Editing a minibinder against a cyanobacterial 2OG-Fe(II) oxygenase

The target is a 2OG-Fe(II) oxygenase from Cyanophyceae.

Target sequence: MTANLMSEFINYLRIENFLKQESVTRLISFCNKNEAKFAKAEMIPPSEGSRKSLVYYNYKDSIIQNRITSTLPMALPRLNLPIANIGGLTMDMQLTASGDGSFLAPHPDKTELTKHFLSFVYYFSATPKMFSGGKLLLHLRSPEDGCFVEVEPKNNSLILFDSKLWHEVLPVRVPSQQFIHSRFTVNGWFSNQVI

Starting binder sequence: MEIEKLENGFRFKENGITLEVVIYDEENEPIFRIFLQNPLGLSVDSVDYDFEKKILIVKFNDGKIFEIDLSGYDPEYDEIFKIAKENLK

Predicted starting complex, target first:
């Protein structure tokens, strides 16, 4: 690829109004009823100070899984990712609650170990929004570059990006300290199956 | 300015931002979904449709406004936008 610094972009896709409103309402209600099932997120390997959030582990929702998966034929070409092997991709997703002081330090999702291919973040929250901060920063190359975009965690929007992109989540503020006022996400990735 | 018709909506490009409006969901039900490619940190703040002038008005979080003239387009969009507009709130 010939580099053209004047035309370089941080390639990502934003989908507004991703789910029907009744599905968004269902997700908020689910979180409200299940606060006790969210637990502190664990990093692998454990890394003190790299992440603060609550995760509903083993979250299963075939409706949202299918809706996100259905975006792949449109999303992959627009992200310059191979489309020939969609049926061979595997998907993992988490339901995450980012309350007051939550953050995620800069990292890429694609590593030698994970084989992540495409990363996604679906945002939902109470209406009106009762948190501030929590923007996703997508870096052009690395955090040291100083070249990034700030992505607003708008309710009912889906963000898709190449898992190799360095990204971070800026601190969330929830003045009320109430769980239901968190920045919620259904987030995860699609991975290549290499046999 | 030209609008590219898609199977389930239309595409509009201005100032390096590609906006695709999807008016039918995966079950062919009316919806108003917006795809933004490389939007440089922009998100959609609000959407309105002027039924008299047939202009779709998209306002971004930085105050930028796209006015998309659909007056020469298929009249069925008026009914779709009536239904979909209620779902954008």
């Amino acid at each position: 690829m010939t580099a053209n610094l004047m035309s370089e972009f941080i390639n990502y896709l934003r989908i507004e109004n991703f789910l029907k409103q009744e599905s968004v309402t269902r997700l908020i209600s689910f979180c409200n009823k299940n606060e006790a099932k969210f637990a502190k997120a664990e990093m692998i390997p454990p890394s003190e100070g790299s992440r603060k959030s609550l995760v509903y582990y083993n979250y299963k929702d075939s409706i949202i899984q299918n809706r996100i998966t259905s975006t792949l034929p449109m999303a992959l070409p627009r992200l310059n990712l191979p489309i020939a092997n969609i049926g061979g991709l595997t998907m993992d997703m988490q339901l995450t609650a980012s309350g007051d002081g939550s953050f995620l330090a800069p990292h890429p999702d694609k590593t030698e170990l994970t084989k992540h291919f495409l990363s996604f973040v679906y945002y939902f929250s109470a209406t009106p929004k009762m948190f501030s901060g929590g923007k996703l920063l997508l870096h052009l190359r690395s955090p040291e570059d100083g070249c990034f975009v700030e992505v607003e965690p708008k309710n009912n929007s889906l963000i898709l990006f190449d898992s190799k992109l360095w990204h971070e989540v800026l601190p969330v503020r929830v003045p009320s300290q109430q769980f239901i006022h968190s920045r919620f996400t259904v987030n995860g990735w699609f991975s290549n199956q290499v046999i | 300015m030209e609008i590219e018709k898609l199977e389930n909506g239309f595409r509009f490009k201005e100032n390096g931002i590609t906006l695709e409006v999807v008016i039918y969901d995966e079950e062919n039900e009316p919806i108003f979904r917006i795809f933004l490619q490389n939007p440089l940190g922009l998100s959609v703040d609000s959407v309105d449709y002027d039924f008299e002038k047939k202009i779709l008005i998209v306002k971004f979080n930085d105050g930028k406004i796209f006015e998309i003239d659909l007056s020469g387009y298929d009249p069925e969009y008026d009914e779709i936008f009536k239904i979909a507009k209620e779902n954008l709130k």

All structures and binding outcomes described here are computed predictions, not measurements.

The first candidate puts glutamate in place of Asn38, in a loop of the starting binder, and ranks far worse. Asn38 rests against target Asn11, pairs backbone to backbone with target Tyr12, and also hydrogen bonds to that backbone through its side chain. With glutamate, the binder has no reliable placement on the target. A longer, charged side chain that cannot donate a hydrogen bond probably fits this spot poorly.

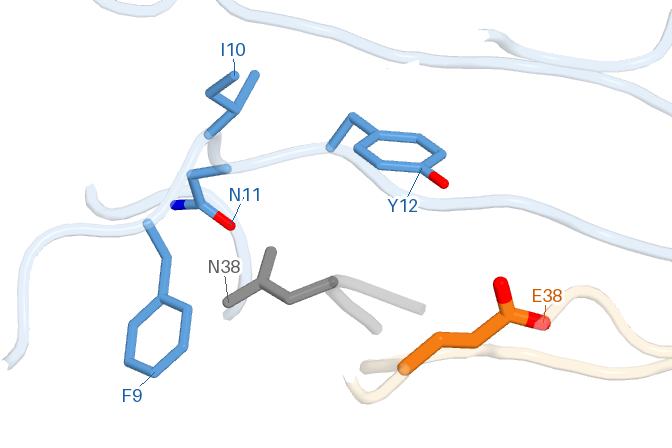
Glutamate (orange) in place of binder Asn38 (gray), overlaid on the earlier pose, with target Phe9, Ile10, Asn11 and Tyr12 in blue. Only one of the repeated predictions is pictured each time, with dashes for its possible hydrogen bonds; the text counts only contacts that most of the models share.

With aspartate in place of Asn87, in the binder's helix, predicted affinity decreases sharply. Asn87 only grazes target Asn17, yet the edited binder cannot be docked with confidence. So faint a contact does not explain the loss, though the similar size of the two side chains points to the new negative charge.

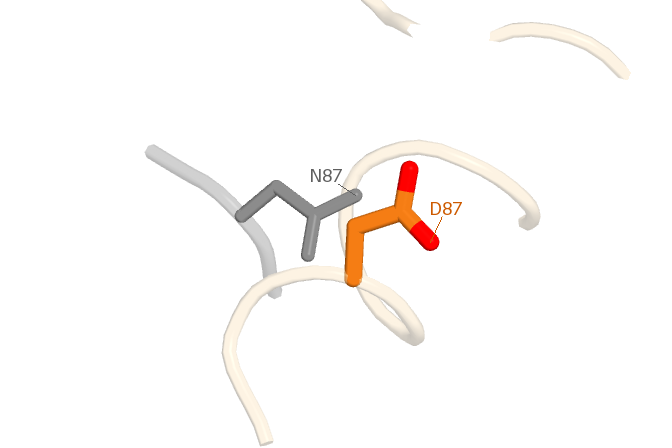
Aspartate in place of binder Asn87, overlaid on the earlier pose, with no target residue near enough to draw.

The next candidate combines arginine in place of Tyr73, in a binder loop, with phenylalanine in place of Ile80, in the helix. It ranks worse than the starting design. Neither position keeps a steady contact with the target before or after, so the contacts offer no explanation, and neither edit can be blamed alone.

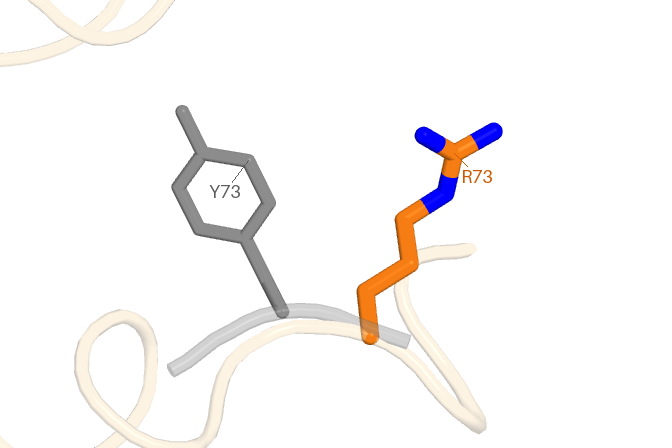
Arginine in place of binder Tyr73, with the old binder overlaid on the new pose and no target residue in drawing range.

Asparagine in place of Gln37, on the binder's fourth strand, is predicted to bind far worse. Gln37 lies against target Leu13 and Arg78 and hydrogen bonds to the backbone of that arginine. The candidate finds no dependable pose. Asparagine keeps the amide but has one less methylene, which may leave too little nonpolar surface against target Arg78.

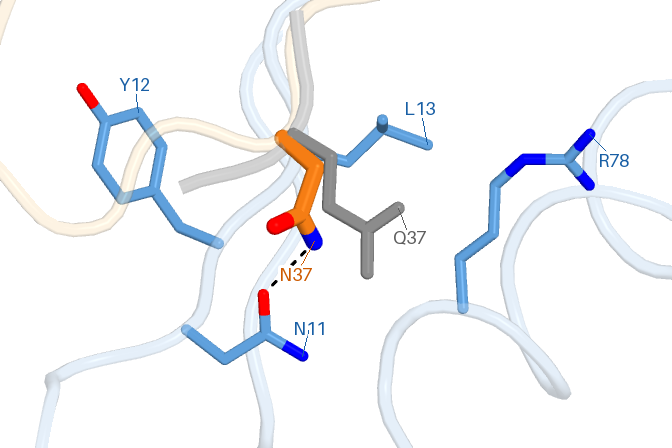
Asparagine in place of binder Gln37, with target Asn11, Tyr12, Leu13 and Arg78.

On the same binder strand, lysine in place of Phe32 ranks far worse. Phe32 hydrogen bonds through its backbone to target Asn17, and after the edit the binder's position becomes uncertain. Lysine could make the same backbone bond, so that contact does not account for the result. The aromatic ring may help hold the strand in shape.

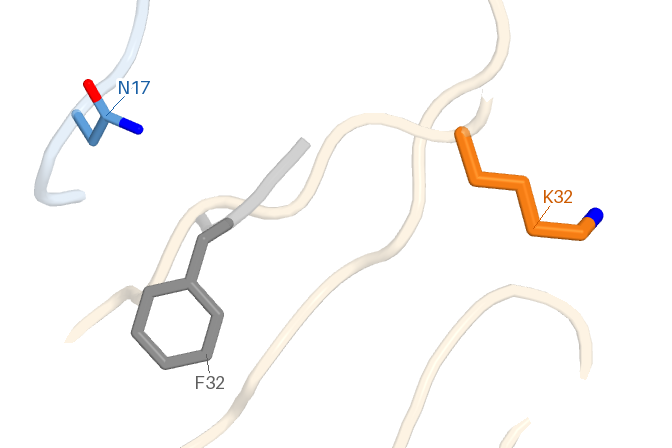
Lysine in place of binder Phe32, overlaid on the earlier pose, with target Asn17.

Still working from the starting design, a candidate carries phenylalanine in place of Ile80 and leucine in place of Asn87, both in the binder's helix. Predicted affinity increases. Neither new side chain touches the target steadily, and the faint contact of binder Asn87 with target Asn17 is gone. Elsewhere, binder Ile31 settles against target Leu19, while binder Glu27 loses its salt bridge to target Lys20. The benefit may be indirect, through how the helix packs within the binder, and neither edit is tested alone. Both are carried forward in the new running best.

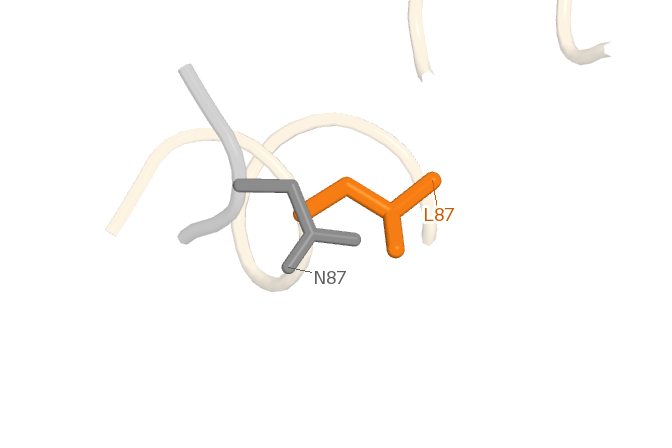
Leucine in place of binder Asn87, with the old binder overlaid on the new pose and no target residue close enough to show.

Methionine in place of Ile34 together with tryptophan in place of Phe35, on the binder's fourth strand, ranks far worse than the running best. Ile34 pairs its backbone with target Glu16 and leans on that residue, while Phe35 sits against target Ile15 and Met74. No trustworthy complex emerges after the edits. Tryptophan may be too bulky here, or losing the branched isoleucine may loosen the strand, but the two effects cannot be separated.

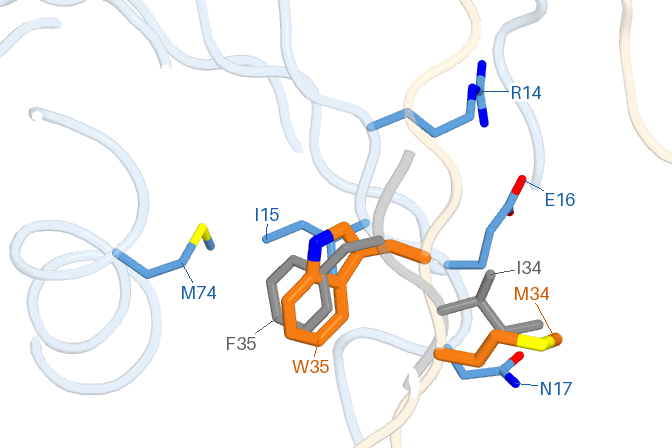
Methionine and tryptophan in place of binder Ile34 and Phe35, overlaid on the earlier pose, with target Arg14, Ile15, Glu16, Asn17 and Met74.

With lysine in place of Ile83, in the helix, the binder is predicted to bind much worse. Neither side chain has a lasting contact with the target, but packing is lost elsewhere: binder Glu26 with target Arg67, binder Gln37 with target Arg78, and binder Asn38 with target Phe9. A charge at this hydrophobic position may disturb the fold that supports the interface.

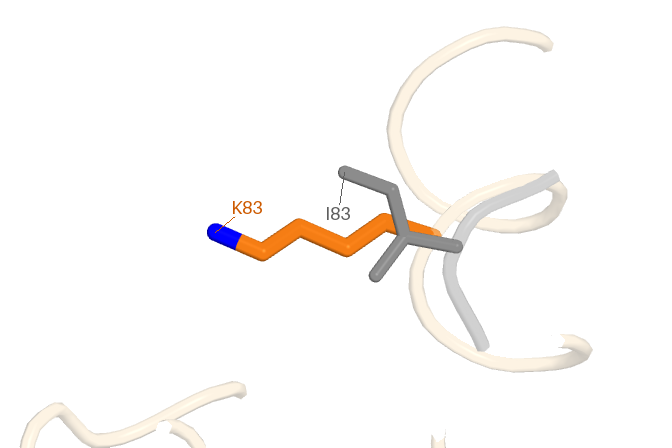
Lysine in place of binder Ile83, with no target residue near enough to draw.

Threonine in place of Arg11, on the binder's second strand, ranks far worse. Arg11 sits near target Arg78, so removing its positive charge might be expected to relieve repulsion. However, threonine makes no steady target contact, the binder shifts, and its Asn38 comes away from target Phe9. The arginine may have a structural role that outweighs the cost of neighboring like charges.

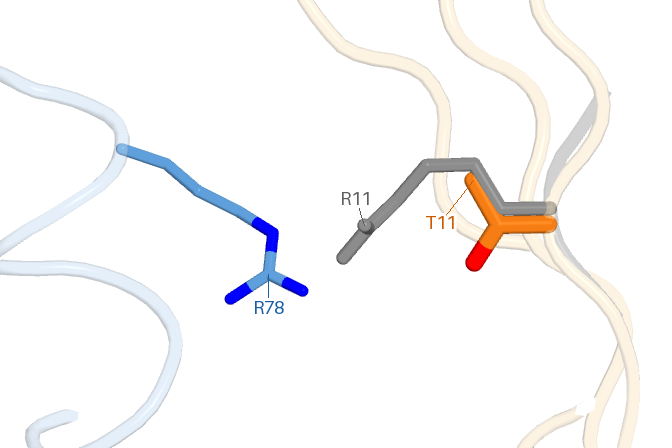
Threonine in place of binder Arg11, with target Arg78.

Leucine in place of Gln37, on the binder's fourth strand, is predicted to bind better. Leucine stays against target Arg78 but gives up the hydrogen bond to its backbone and the contact with target Leu13. Binder Asn38 also loses touch with target Phe9, so the contacts alone do not explain the gain. Since the similarly sized but polar asparagine fares badly here, a nonpolar surface beside the arginine's hydrocarbon stem may matter more than the hydrogen bond. Leu37 joins the running best.

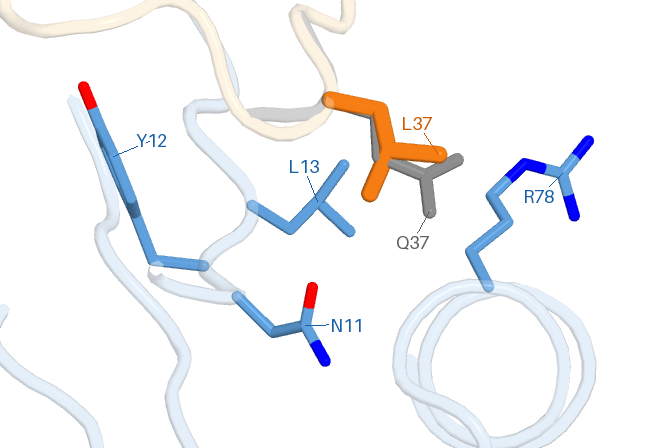
Leucine in place of binder Gln37, with target Asn11, Tyr12, Leu13 and Arg78.

With alanine in place of Ser43, in a binder loop, predicted affinity decreases steeply. Both side chains rest against target Arg14, so the contacts leave the drop unexplained. The edit removes only a hydroxyl group, which may help set the shape of the loop.

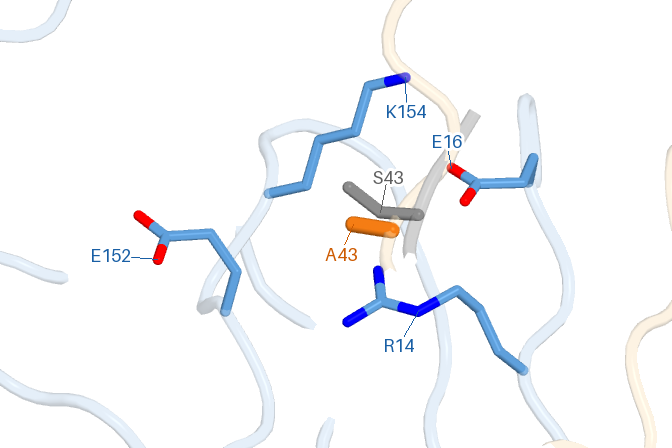
Alanine in place of binder Ser43, with target Arg14, Glu16, Glu152 and Lys154.

A candidate with serine in place of Glu20, on the binder's third strand, ranks far worse. Glu20 forms a salt bridge with target Arg78, and the edited binder has no well-defined position. Serine is short and neutral, so the loss of that charge pairing is the likely cause.

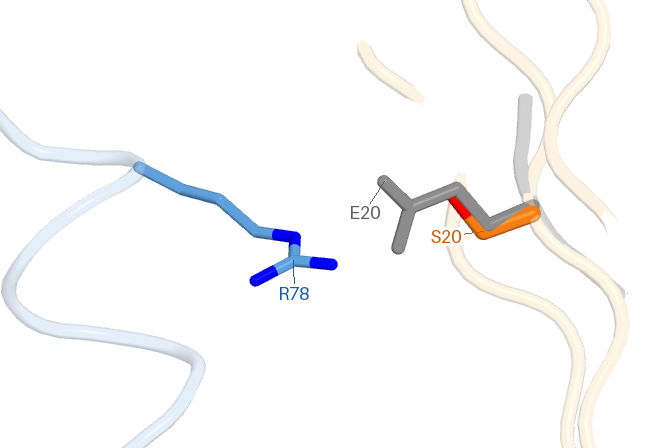
Serine in place of binder Glu20, overlaid on the earlier pose, with target Arg78.

Threonine in place of Asn38, in the loop after the binder's fourth strand, is predicted to bind far worse. In the running best, Asn38 touches and hydrogen bonds to target Asn11 while keeping its bonds to the backbone of target Tyr12. Threonine, like glutamate earlier, yields no reliable pose. The site appears to depend on the reach and geometry of the asparagine amide, which a short, branched alcohol cannot reproduce.

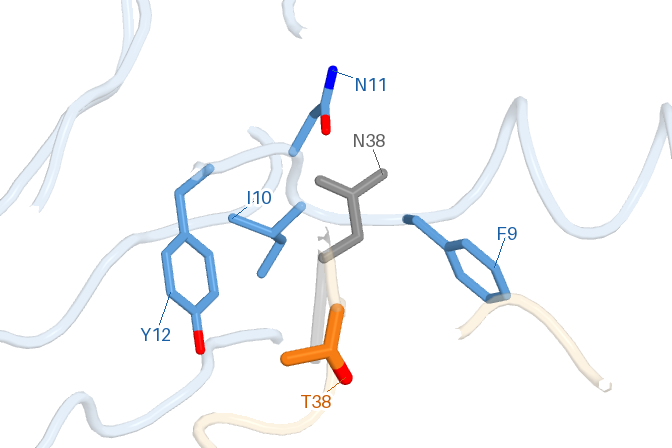
Threonine in place of binder Asn38, with target Phe9, Ile10, Asn11 and Tyr12.

Another candidate pairs lysine in place of Glu7, in a binder loop, with phenylalanine in place of Arg33, on the fourth strand. It ranks far worse. Position 7 has no steady target contact either way. Phe33 keeps the arginine's packing with target Ile15 and Phe18 and adds target Met74, but loses the hydrogen bond to the Phe18 backbone. Binder Tyr24, Ile31 and Leu37 gain contacts with target Met74, Arg67 and Leu13, respectively. Meanwhile, binder Ile31 leaves target Leu19, binder Glu26 loses its salt bridge to target Arg67, and binder Phe32 loses its backbone bond to target Asn17. The added packing seems not to repay the lost polar bonds, though neither edit is isolated.

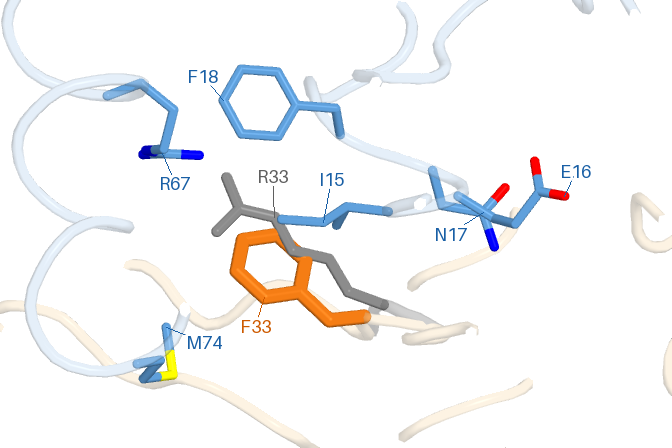
Phenylalanine in place of binder Arg33, with target Ile15, Glu16, Asn17, Phe18, Arg67 and Met74.

With methionine in place of Tyr24, on the binder's third strand, predicted affinity increases. Tyr24 has no steady target contact in the running best, whereas methionine lies against target Met74. Binder Val22 now reaches that residue too, and binder Glu20 presses against target Arg78. A flexible, nonpolar side chain probably lets this strand sit more snugly on the target's helical surface. The edit is carried forward.

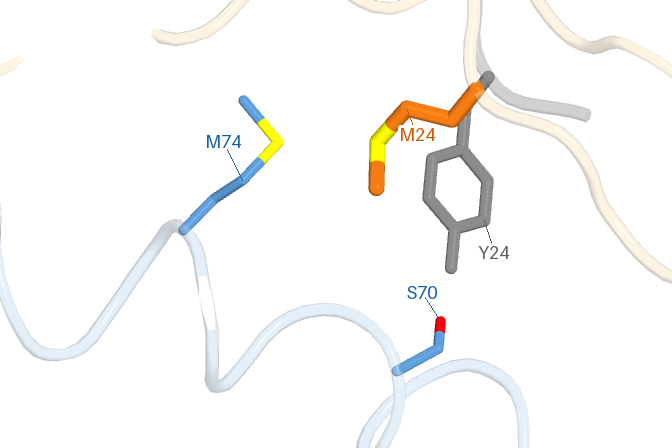
Methionine in place of binder Tyr24, with target Ser70 and Met74.

Leucine in place of Phe35 with asparagine in place of Asp45, on the binder's fourth and fifth strands, ranks far worse. Leucine still meets target Ile15 and Met74 but no longer reaches target Leu13, and position 45 loses a glancing contact with target Lys154. The binder shifts, its Val22 and Met24 leave target Met74, and its Glu20 stops packing against target Arg78. Leucine may underfill the space the ring occupies, although the lost charge at position 45 could also contribute.

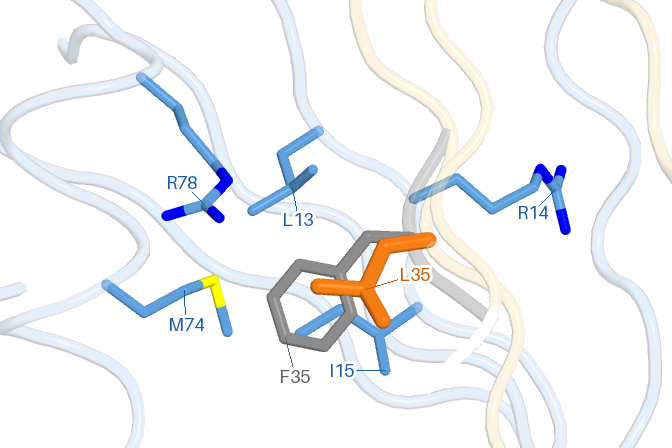
Leucine in place of binder Phe35, with target Leu13, Arg14, Ile15, Met74 and Arg78.

The best design overall has methionine in place of Tyr24, leucine in place of Gln37, phenylalanine in place of Ile80 and leucine in place of Asn87. It ranks far better than the starting design, and its interface is predicted with confidence.

Final binder sequence: MEIEKLENGFRFKENGITLEVVIMDEENEPIFRIFLLNPLGLSVDSVDYDFEKKILIVKFNDGKIFEIDLSGYDPEYDEFFKIAKELLK

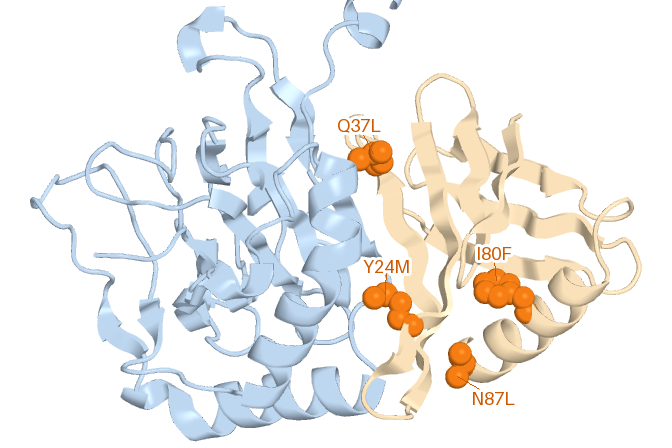
The whole final complex, with the target pale blue, the binder pale orange and the side chains that differ from the start as orange spheres.

Against this target, the predictions favor a binder strand paired backbone to backbone with the target's own. Binder Ile34, Leu36 and the following loop's Asn38 pair with target Glu16, Arg14 and Tyr12, and binder Pro30, Phe32, Gly41 and Val44 add further backbone bonds. In that loop, the predictions prefer asparagine at 38 to glutamate or threonine, and serine at 43 to alanine.

They also favor nonpolar binder side chains around target Met74 and Arg78: valine at 22 and methionine at 24 against the former, and leucine at 37 against the latter. Binder Phe35 spans target Leu13, Ile15 and Met74, and binder Arg33 combines packing with a bond to the backbone of target Phe18. Both look worth keeping, although each is changed only alongside another edit. Acidic side chains complement the target's arginines, with binder Glu20 at target Arg78 and the unedited binder Glu26 at target Arg67.

The predictions disfavor serine at binder position 20, asparagine at 37, lysine at 32 or 83, aspartate at 87, and threonine at 11, even though that last edit removes a like charge. Several of these side chains have little or no direct contact with the target, which suggests that the favored binder improves its nonpolar fit while preserving its main polar anchors and the fold behind them.